The starting design is a 75-residue minibinder directed against a bacterial thioesterase. All structures described here are computed, and whether a replacement helps, harms or leaves binding unchanged is likewise decided by calculation, not by experiment.

Target sequence: MPIRWGDMDAMGHLNNGTYFRYMETARIDWMHSIGFQPDPGGEGMVIVNAFCNFYRQIEYPGDVLLKMYVSDPGRTTFESWATMARRDAPDVVCAAGGATTIWVDFPKQKARDLPAWLREIVSVPSA

Starting binder sequence: MRPVEAELSEENRRELEEVFKNFDPSNEADVFRAMRIARRIVRELAERLGARNIVVMIEIDDGGRVRVYFAYRRV

Predicted complex (target, then binder):
Amino acid sequence: MPIRWGDMDAMGHLNNGTYFRYMETARIDWMHSIGFQPDPGGEGMVIVNAFCNFYRQIEYPGDVLLKMYVSDPGRTTFESWATMARRDAPDVVCAAGGATTIWVDFPKQKARDLPAWLREIVSVPSA
Amino acid sequence: MRPVEAELSEENRRELEEVFKNFDPSNEADVFRAMRIARRIVRELAERLGARNIVVMIEIDDGGRVRVYFAYRRV
């Protein structure tokens, strides 16, 4: 993910909100990679909470390397995790976070059991 | 959105401070241990507030001190 000058705060560091946007982009890309697209008229995934731990400041210019993981399926939920590092120093994690995702019936605005295909995907050990 | 500093349980504060005392951001075990603690804090805060869409931010200063903030997340 390219670091944009407009994403800097007044101190010249990556705005905290931008880390959450990077993680959101990764979740959307992951959904596409498993063959799922959000459908407002059907069922889909939404997050119910998120967190981010900030270890090192990130500054323009450069690129962020994001690694994403999924785990811990519950009845209607699963967890996602992400680490963020600079591409030019990929072994040093600058920030790390995650989100709890819930499966929702959008017309009824009601949580639903994870579909079996999704439960299977989330249950595979990451690697 | 204006972050509010969270009150942590003694156990959560101790575990965070222990992990961040000698935190190595190149050590995968440290990174995931910190994330698991953060996940637990998120769940405890969400239950306590009876709320959804909570965002938690954890910052570490130069001395290894940990500050935890939460905010109402815009969707």
């Amino acid at each position: 993910m390219p670091i944009r000058w407009g994403d800097m705060d007044a101190m010249g560091h990556l705005n905290n909100g931008t880390y959450f946007r990077y993680m959101e982009t990764a979740r959307i890309d992951w959904m596409h990679s498993i063959g799922f697209q959000p459908d407002p008229g059907g069922e889909g995934m939404v997050i119910v909470n998120a967190f981010c731990n900030f270890y090192r400041q990130i500054e323009y210019p450069g690129d962020v390397l994001l690694k994403m993981y999924v785990s811990d399926p519950g009845r209607t939920t699963f967890e996602s995790w992400a680490t963020m590092a600079r591409r030019d120093a990929p072994d040093v994690v600058c920030a790390a976070g995650g989100a709890t995702t819930i499966w929702v019936d959008f017309p009824k605005q009601k949580a639903r059991d994870l579909p079996a295909w999704l439960r299977e995907i989330v249950s595979v050990p990451s690697a | 959105m204006r972050p509010v500093e969270a009150e942590l349980s003694e156990e959560n504060r101790r575990e965070l401070e222990e992990v961040f005392k000698n935190f190595d951001p190149s050590n995968e075990a440290d990174v995931f241990r910190a994330m698991r603690i953060a996940r637990r804090i998120v769940r405890e805060l969400a239950e306590r507030l009876g709320a959804r869409n909570i965002v938690v931010m954890i910052e570490i200063d130069d001395g290894g001190r940990v500050r935890v903030y939460f905010a109402y997340r815009r969707v």

The binder's first strand pairs with a target strand, forming backbone hydrogen bonds to target V48, A50, C52 and F54. Its second helix lies across the neighbouring sheet, where binder M35, A38, R39 and V42 gather around target F51, and binder R39 and R43 form salt bridges with target E79. Binder F20, on the first helix, and F23, in the following loop, rest against target Y55, while binder P25 and V31 cover target V92 and V93.

## Variant 1: F32M+R43K+R73Q

F32M+R43K+R73Q scores about level with the starting design, which remains the incumbent, the best design so far. On the binder's second helix, K43 preserves the salt bridge to target E79, while M32 only grazes the target Y69 that phenylalanine lay against. On the second strand, Q73 gives up a marginal contact with target I47. Either positive side chain seems acceptable at position 43.

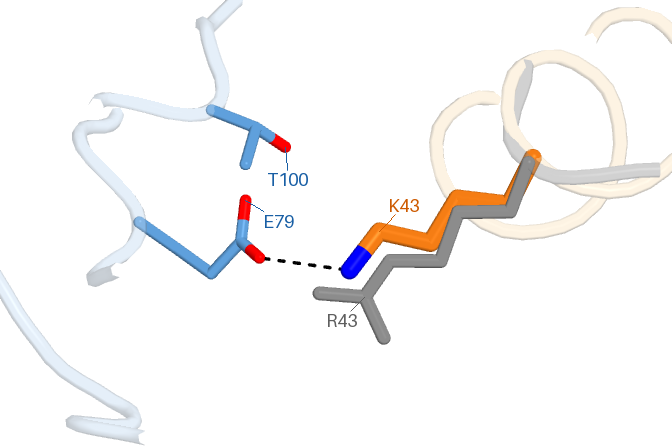
R43K beside target E79 and T100, with the old side chain in gray, the new one in orange and target residues in blue. The close-ups each come from a single predicted structure, whose polar contacts are dashed; the discussion ignores those that don't recur across predictions.

## Variant 2: F23Y+P25W+V56E

F23Y+P25W+V56E scores far below the incumbent. No reliable bound arrangement emerges, so only the former contacts offer clues. Binder loop residues F23 and P25 meet target Y55 and V92, respectively, and binder V56 pairs with target A50 and C52. A bulky ring in the loop or a charge in mid-strand could be disruptive, but the effects cannot be separated.

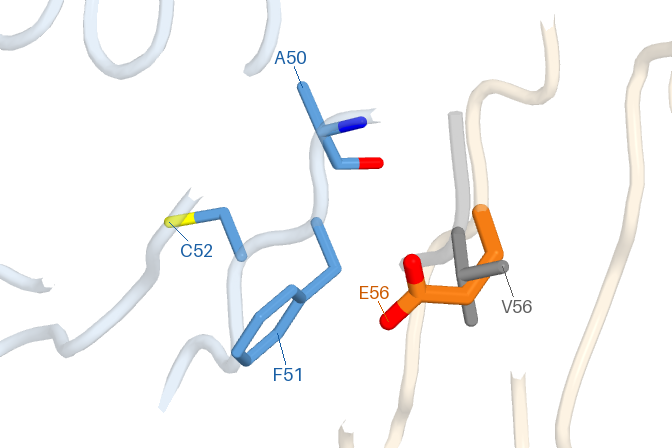
V56E with target A50, F51 and C52.

## Variant 3: F20Y

F20Y, on the binder's first helix, scores above the incumbent and replaces it. The ring still lies against target Y55, and the residue now also forms hydrogen bonds with target N53 and Y55. Tyrosine probably suits this site because its hydroxyl reaches polar partners at no cost in aromatic packing. Along the strand, binder I54 gains a backbone hydrogen bond to target N49.

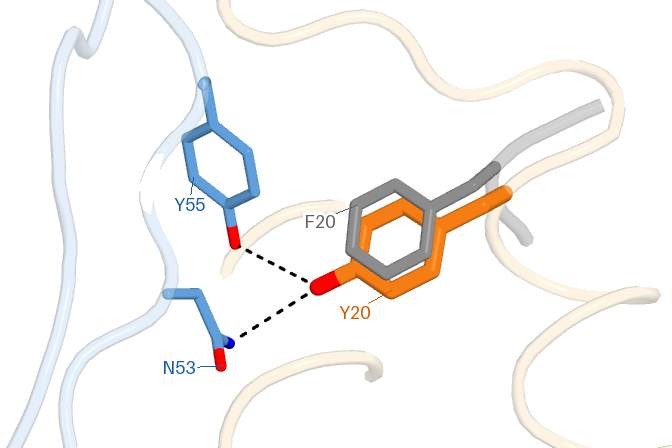
Binder F20Y next to target N53 and Y55.

## Variant 4: V42Y

With V42Y, the design scores far below the incumbent. The valine, on the binder's second helix, fits against target N49 and F51, whereas the tyrosine variant cannot be placed on the target with confidence. A large ring plausibly has too little room between helix and sheet.

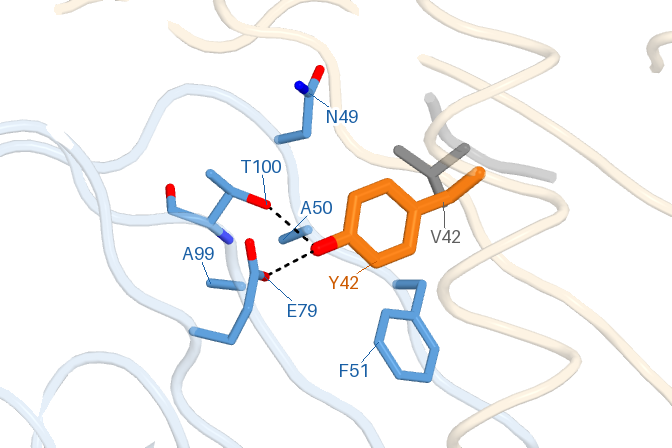
V42Y among target N49, F51, E79 and T100.

## Variant 5: E59F

E59F scores above the incumbent and is carried forward with F20Y. The glutamate, on the binder's first strand, only brushes target N16 and F54. Phenylalanine settles against F54, suggesting that this aromatic surface prefers a nonpolar partner to a carboxylate. Elsewhere, binder S26 reaches target V92, and binder R73 gains a hydrogen bond to the backbone of target V48 as binder N53 loses one.

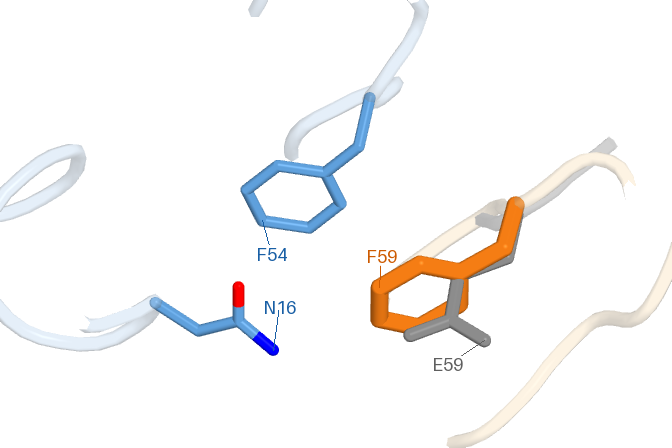
E59F alongside target N16 and F54.

## Variant 6: V31M

The V31M variant scores far below the incumbent. On the binder's second helix, valine contacts target V93, but methionine reaches to target T83 and A96 instead. Binder P25 and S26 lose their contacts with target V92, and the backbone hydrogen bond from P25 to target V93 disappears. The longer side chain appears to dislodge the adjoining loop.

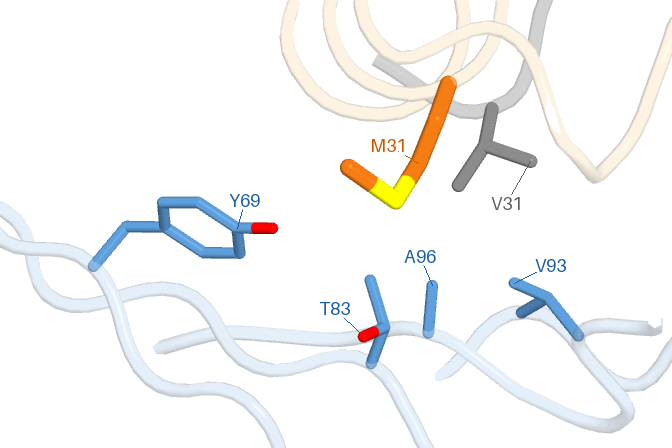
V31M amid target Y69, T83, V93 and A96.

## Variant 7: I54N

I54N scores below the incumbent. This binder strand position keeps its backbone pairing with target A50 but loses both its packing and its backbone hydrogen bond with target N49. Isoleucine is branched near the backbone and favors strands, so asparagine may support the local shape less well, even though binder N53 regains its pairing with target V48.

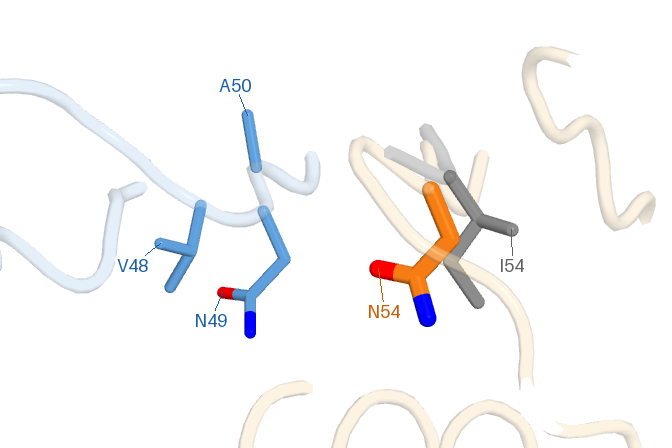
I54N opposite target V48, N49 and A50.

## Variant 8: Y20F+F23W+F32H

Together, Y20F+F23W+F32H score far below the incumbent. Reverting binder position 20 removes the hydrogen bonds to target N53 and Y55. Binder W23 still touches Y55, and binder H32 stays against target Y69 while adding a hydrogen bond to it. Given variant 3, the lost hydroxyl probably contributes, although the other two replacements may share in the drop.

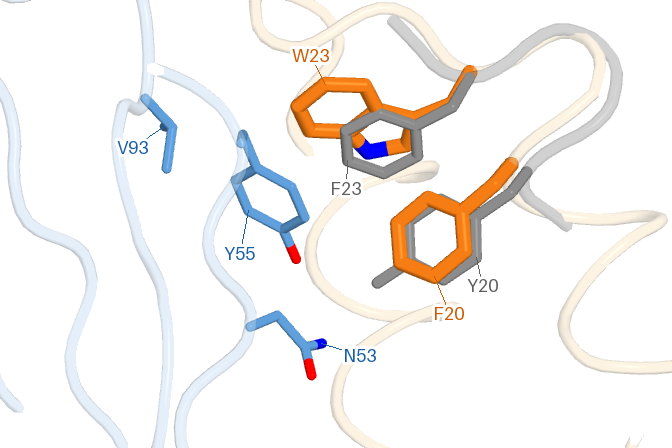
Y20F and F23W near target N53, Y55 and V93.

## Variant 9: I54Q

I54Q scores far below the incumbent. Like asparagine, glutamine retains the pairing with target A50 and forfeits the contacts with target N49. Binder R73 also loses its hydrogen bonds to the backbone of target I47 and V48. Both amides point to a preference for a branched, nonpolar residue here.

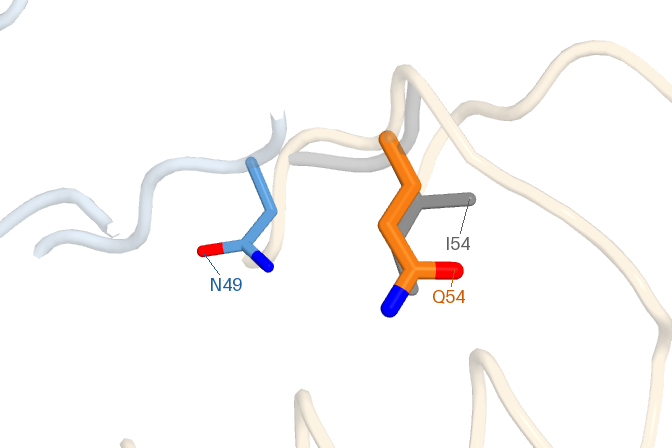
I54Q beside target N49.

## Variant 10: M35Y

Introducing M35Y leaves the design scoring far below the incumbent. From the binder's second helix, methionine lies among target F51, W81, A96 and G97. Tyrosine keeps only the two aromatic partners, and binder R39 loses its contact with W81. A flexible chain can presumably follow this surface in a way that a rigid ring cannot.

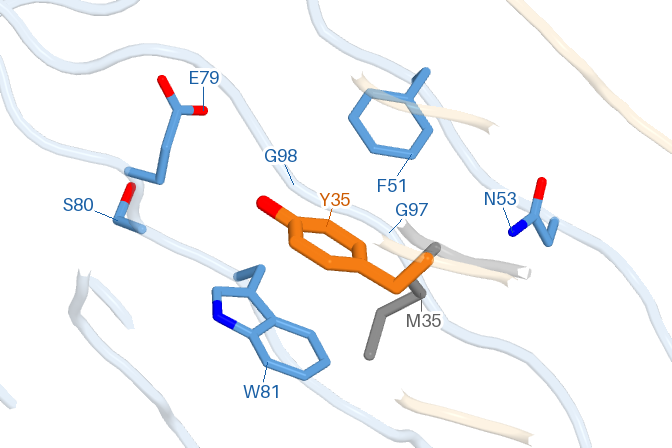
M35Y with target F51, W81 and G97.

## Variant 11: V56W

V56W scores far below the incumbent. In the middle of the binder's first strand, valine pairs with target A50 and C52 and touches target F51. Tryptophan keeps the A50 bond alone and leans on target N49, with which binder N53 and I54 lose contact. Its bulk likely distorts the strand pairing.

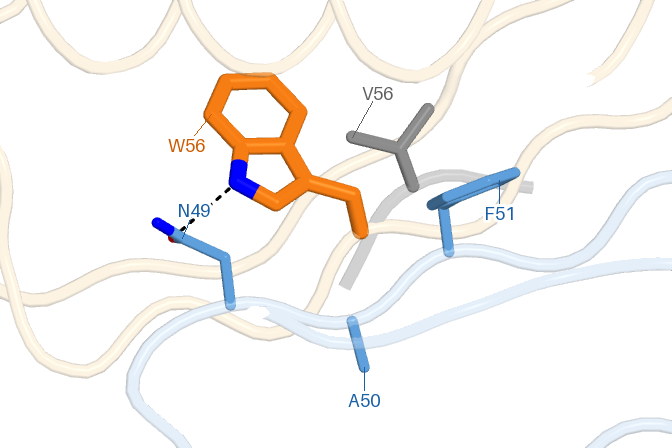
V56W facing target N49, A50 and F51.

## Variant 12: R39M+R43K

R39M+R43K scores above the incumbent, and both replacements are retained. Binder position 39 gives up its salt bridge to target E79 and its hydrogen bond to the backbone of target S80. Methionine keeps the packing with target F51, E79 and W81 and extends it to G98 and A99, while binder K43 maintains its own salt bridge to E79. A better nonpolar fit at 39 is a reasonable inference, since R43K was part of a neutral variant, but neither replacement is tested alone.

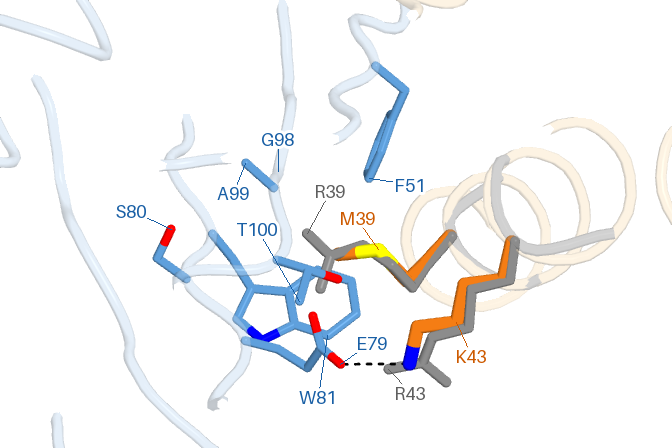
R39M and R43K over target F51, E79, W81, G98 and A99.

## Variant 13: V55E+V56P

The pair V55E+V56P scores far below the incumbent. Binder E55 makes only glancing contact with target F20, against which valine sat. Binder P56 touches target A50 but loses the backbone hydrogen bonds to both A50 and C52. Proline lacks an amide hydrogen and fits poorly within paired strands, making it the likelier cause, though the two replacements are not separated.

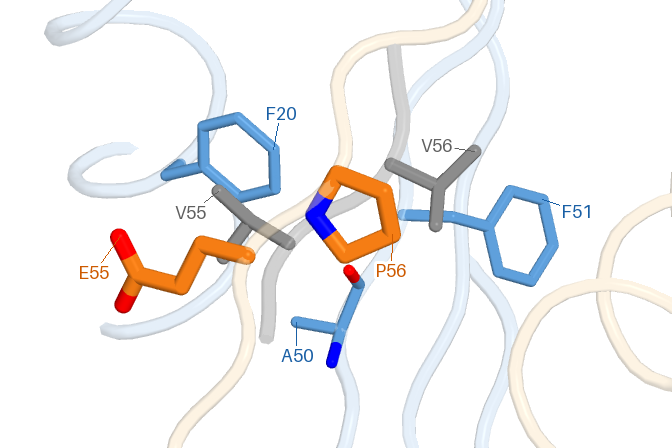
V55E and V56P with target F20, A50 and F51.

## Variant 14: F23N

F23N, in the binder's loop, scores below the incumbent. Asparagine still contacts target Y55 and adds a hydrogen bond to it, but binder Y20 loses its own bond to that residue, and binder P25 and S26 no longer rest on target V92. The phenyl ring may help to position this whole region.

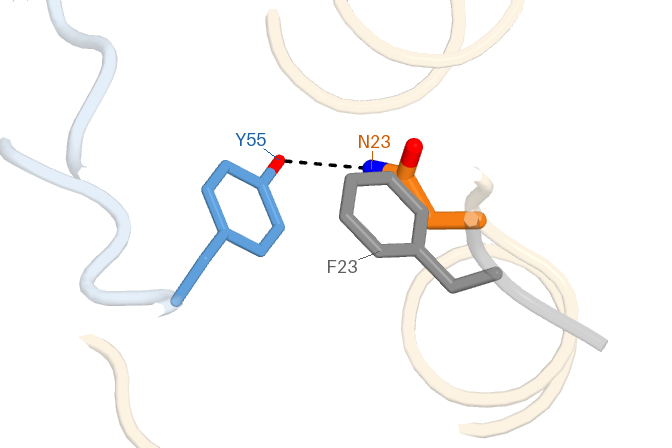
F23N next to target Y55.

## Variant 15: M35W+K43N+I58N

M35W+K43N+I58N scores far below the incumbent, and no trustworthy complex is predicted. The variant puts a large ring where binder M35 meets target F51, W81 and A96, removes the charge that pairs with target E79, and alters a strand residue bonded to target C52 and F54. Any of these could be responsible.

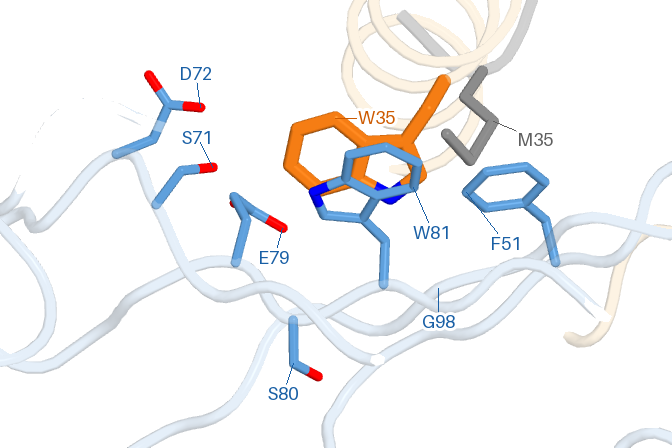
M35W among target F51, E79, W81 and G98.

## Variant 16: N53Y

Binder replacement N53Y scores above the incumbent and is kept. At the start of the first strand, asparagine offers a backbone hydrogen bond to target N49. Tyrosine instead lies along target I47, V48 and N49, and binder I54 gains backbone pairing with V48. The ring seems to cover more of the target strand, outweighing some lost packing at binder M39 and R52.

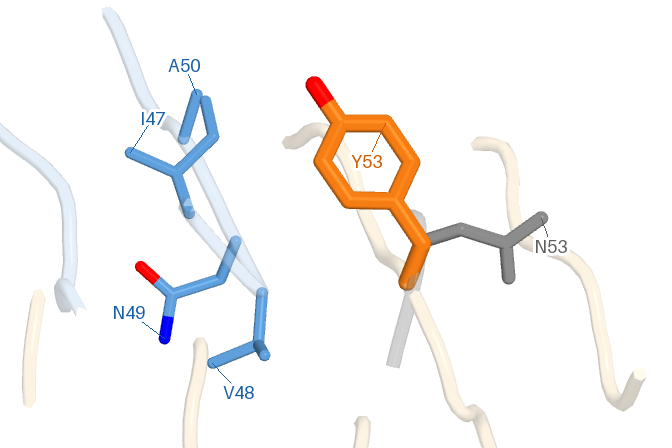
Binder N53Y along target I47, V48, N49 and A50.

## Variant 17: V4R+V55E+D61S

V4R+V55E+D61S scores above the incumbent, and all three replacements are adopted. Binder positions 4, in a loop, and 61, on the first strand, have no persistent target contact before or after, and binder E55 lies against target F20 as valine did. These local contacts do not explain the gain. It may be indirect, since binder I60 now touches target N53 and pairs with the backbone of target F54. That V55E is tolerated here adds to the suspicion of proline in variant 13.

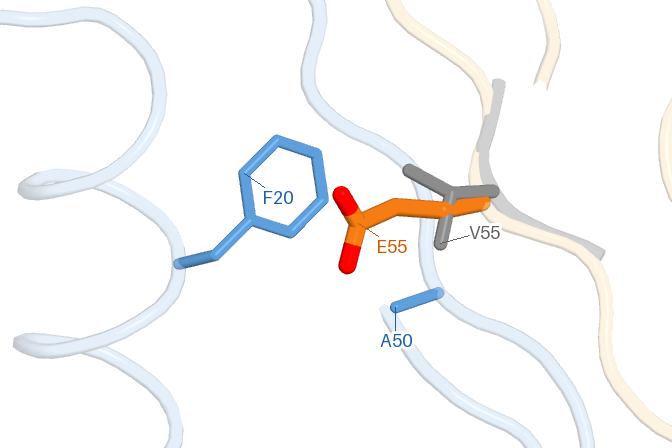
V55E near target F20 and A50.

## Variant 18: F59W

With F59W, the design scores below the incumbent. Either ring at this binder strand position contacts target N16 and F54, but the neighbouring binder I60 loses its packing with target N53. The larger indole may shift the end of the strand, although the contacts offer little further explanation.

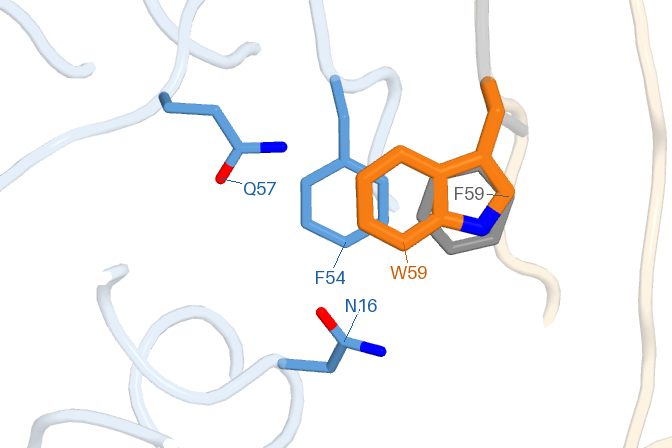
F59W beside target N16, F54 and Q57.

## The resulting design

The best design is variant 17, which carries V4R+F20Y+R39M+R43K+N53Y+V55E+E59F+D61S. It scores far above the starting design, and its interface is predicted with confidence.

Final binder sequence: MRPREAELSEENRRELEEVYKNFDPSNEADVFRAMRIAMRIVKELAERLGARYIEVMIFISDGGRVRVYFAYRRV

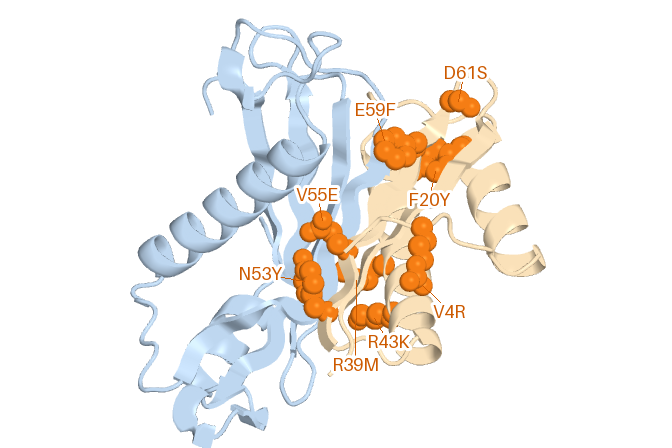
The whole final complex, with the target in pale blue, the binder in pale orange and side chains that differ from the start as orange spheres.

## What the target asks of a binder

The predictions favor a binder strand whose positions 54, 56, 58 and 60 pair with the target backbone from V48 to F54, with isoleucine or valine supporting that pairing. Aromatic rings are favored near its ends: tyrosine at binder 53, over target I47 to N49, and phenylalanine at binder 59, against target F54.

On the second helix, the predictions favor flexible methionines at binder 35 and 39 against target F51 and W81, compact valines at binder 31 and 42, and a positive residue at binder 43 for target E79. Around target Y55, they favor a hydrogen-bonding tyrosine at binder 20 and phenylalanine at binder 23, with binder P25 seated on target V92 and V93.

Predicted binding suffers from larger side chains at binder 31, 42 and 56, a ring at 35, polar amides at 23 and 54, and tryptophan at 59. Proline or glutamate at binder 56 is also best avoided, although that evidence comes only from combined replacements.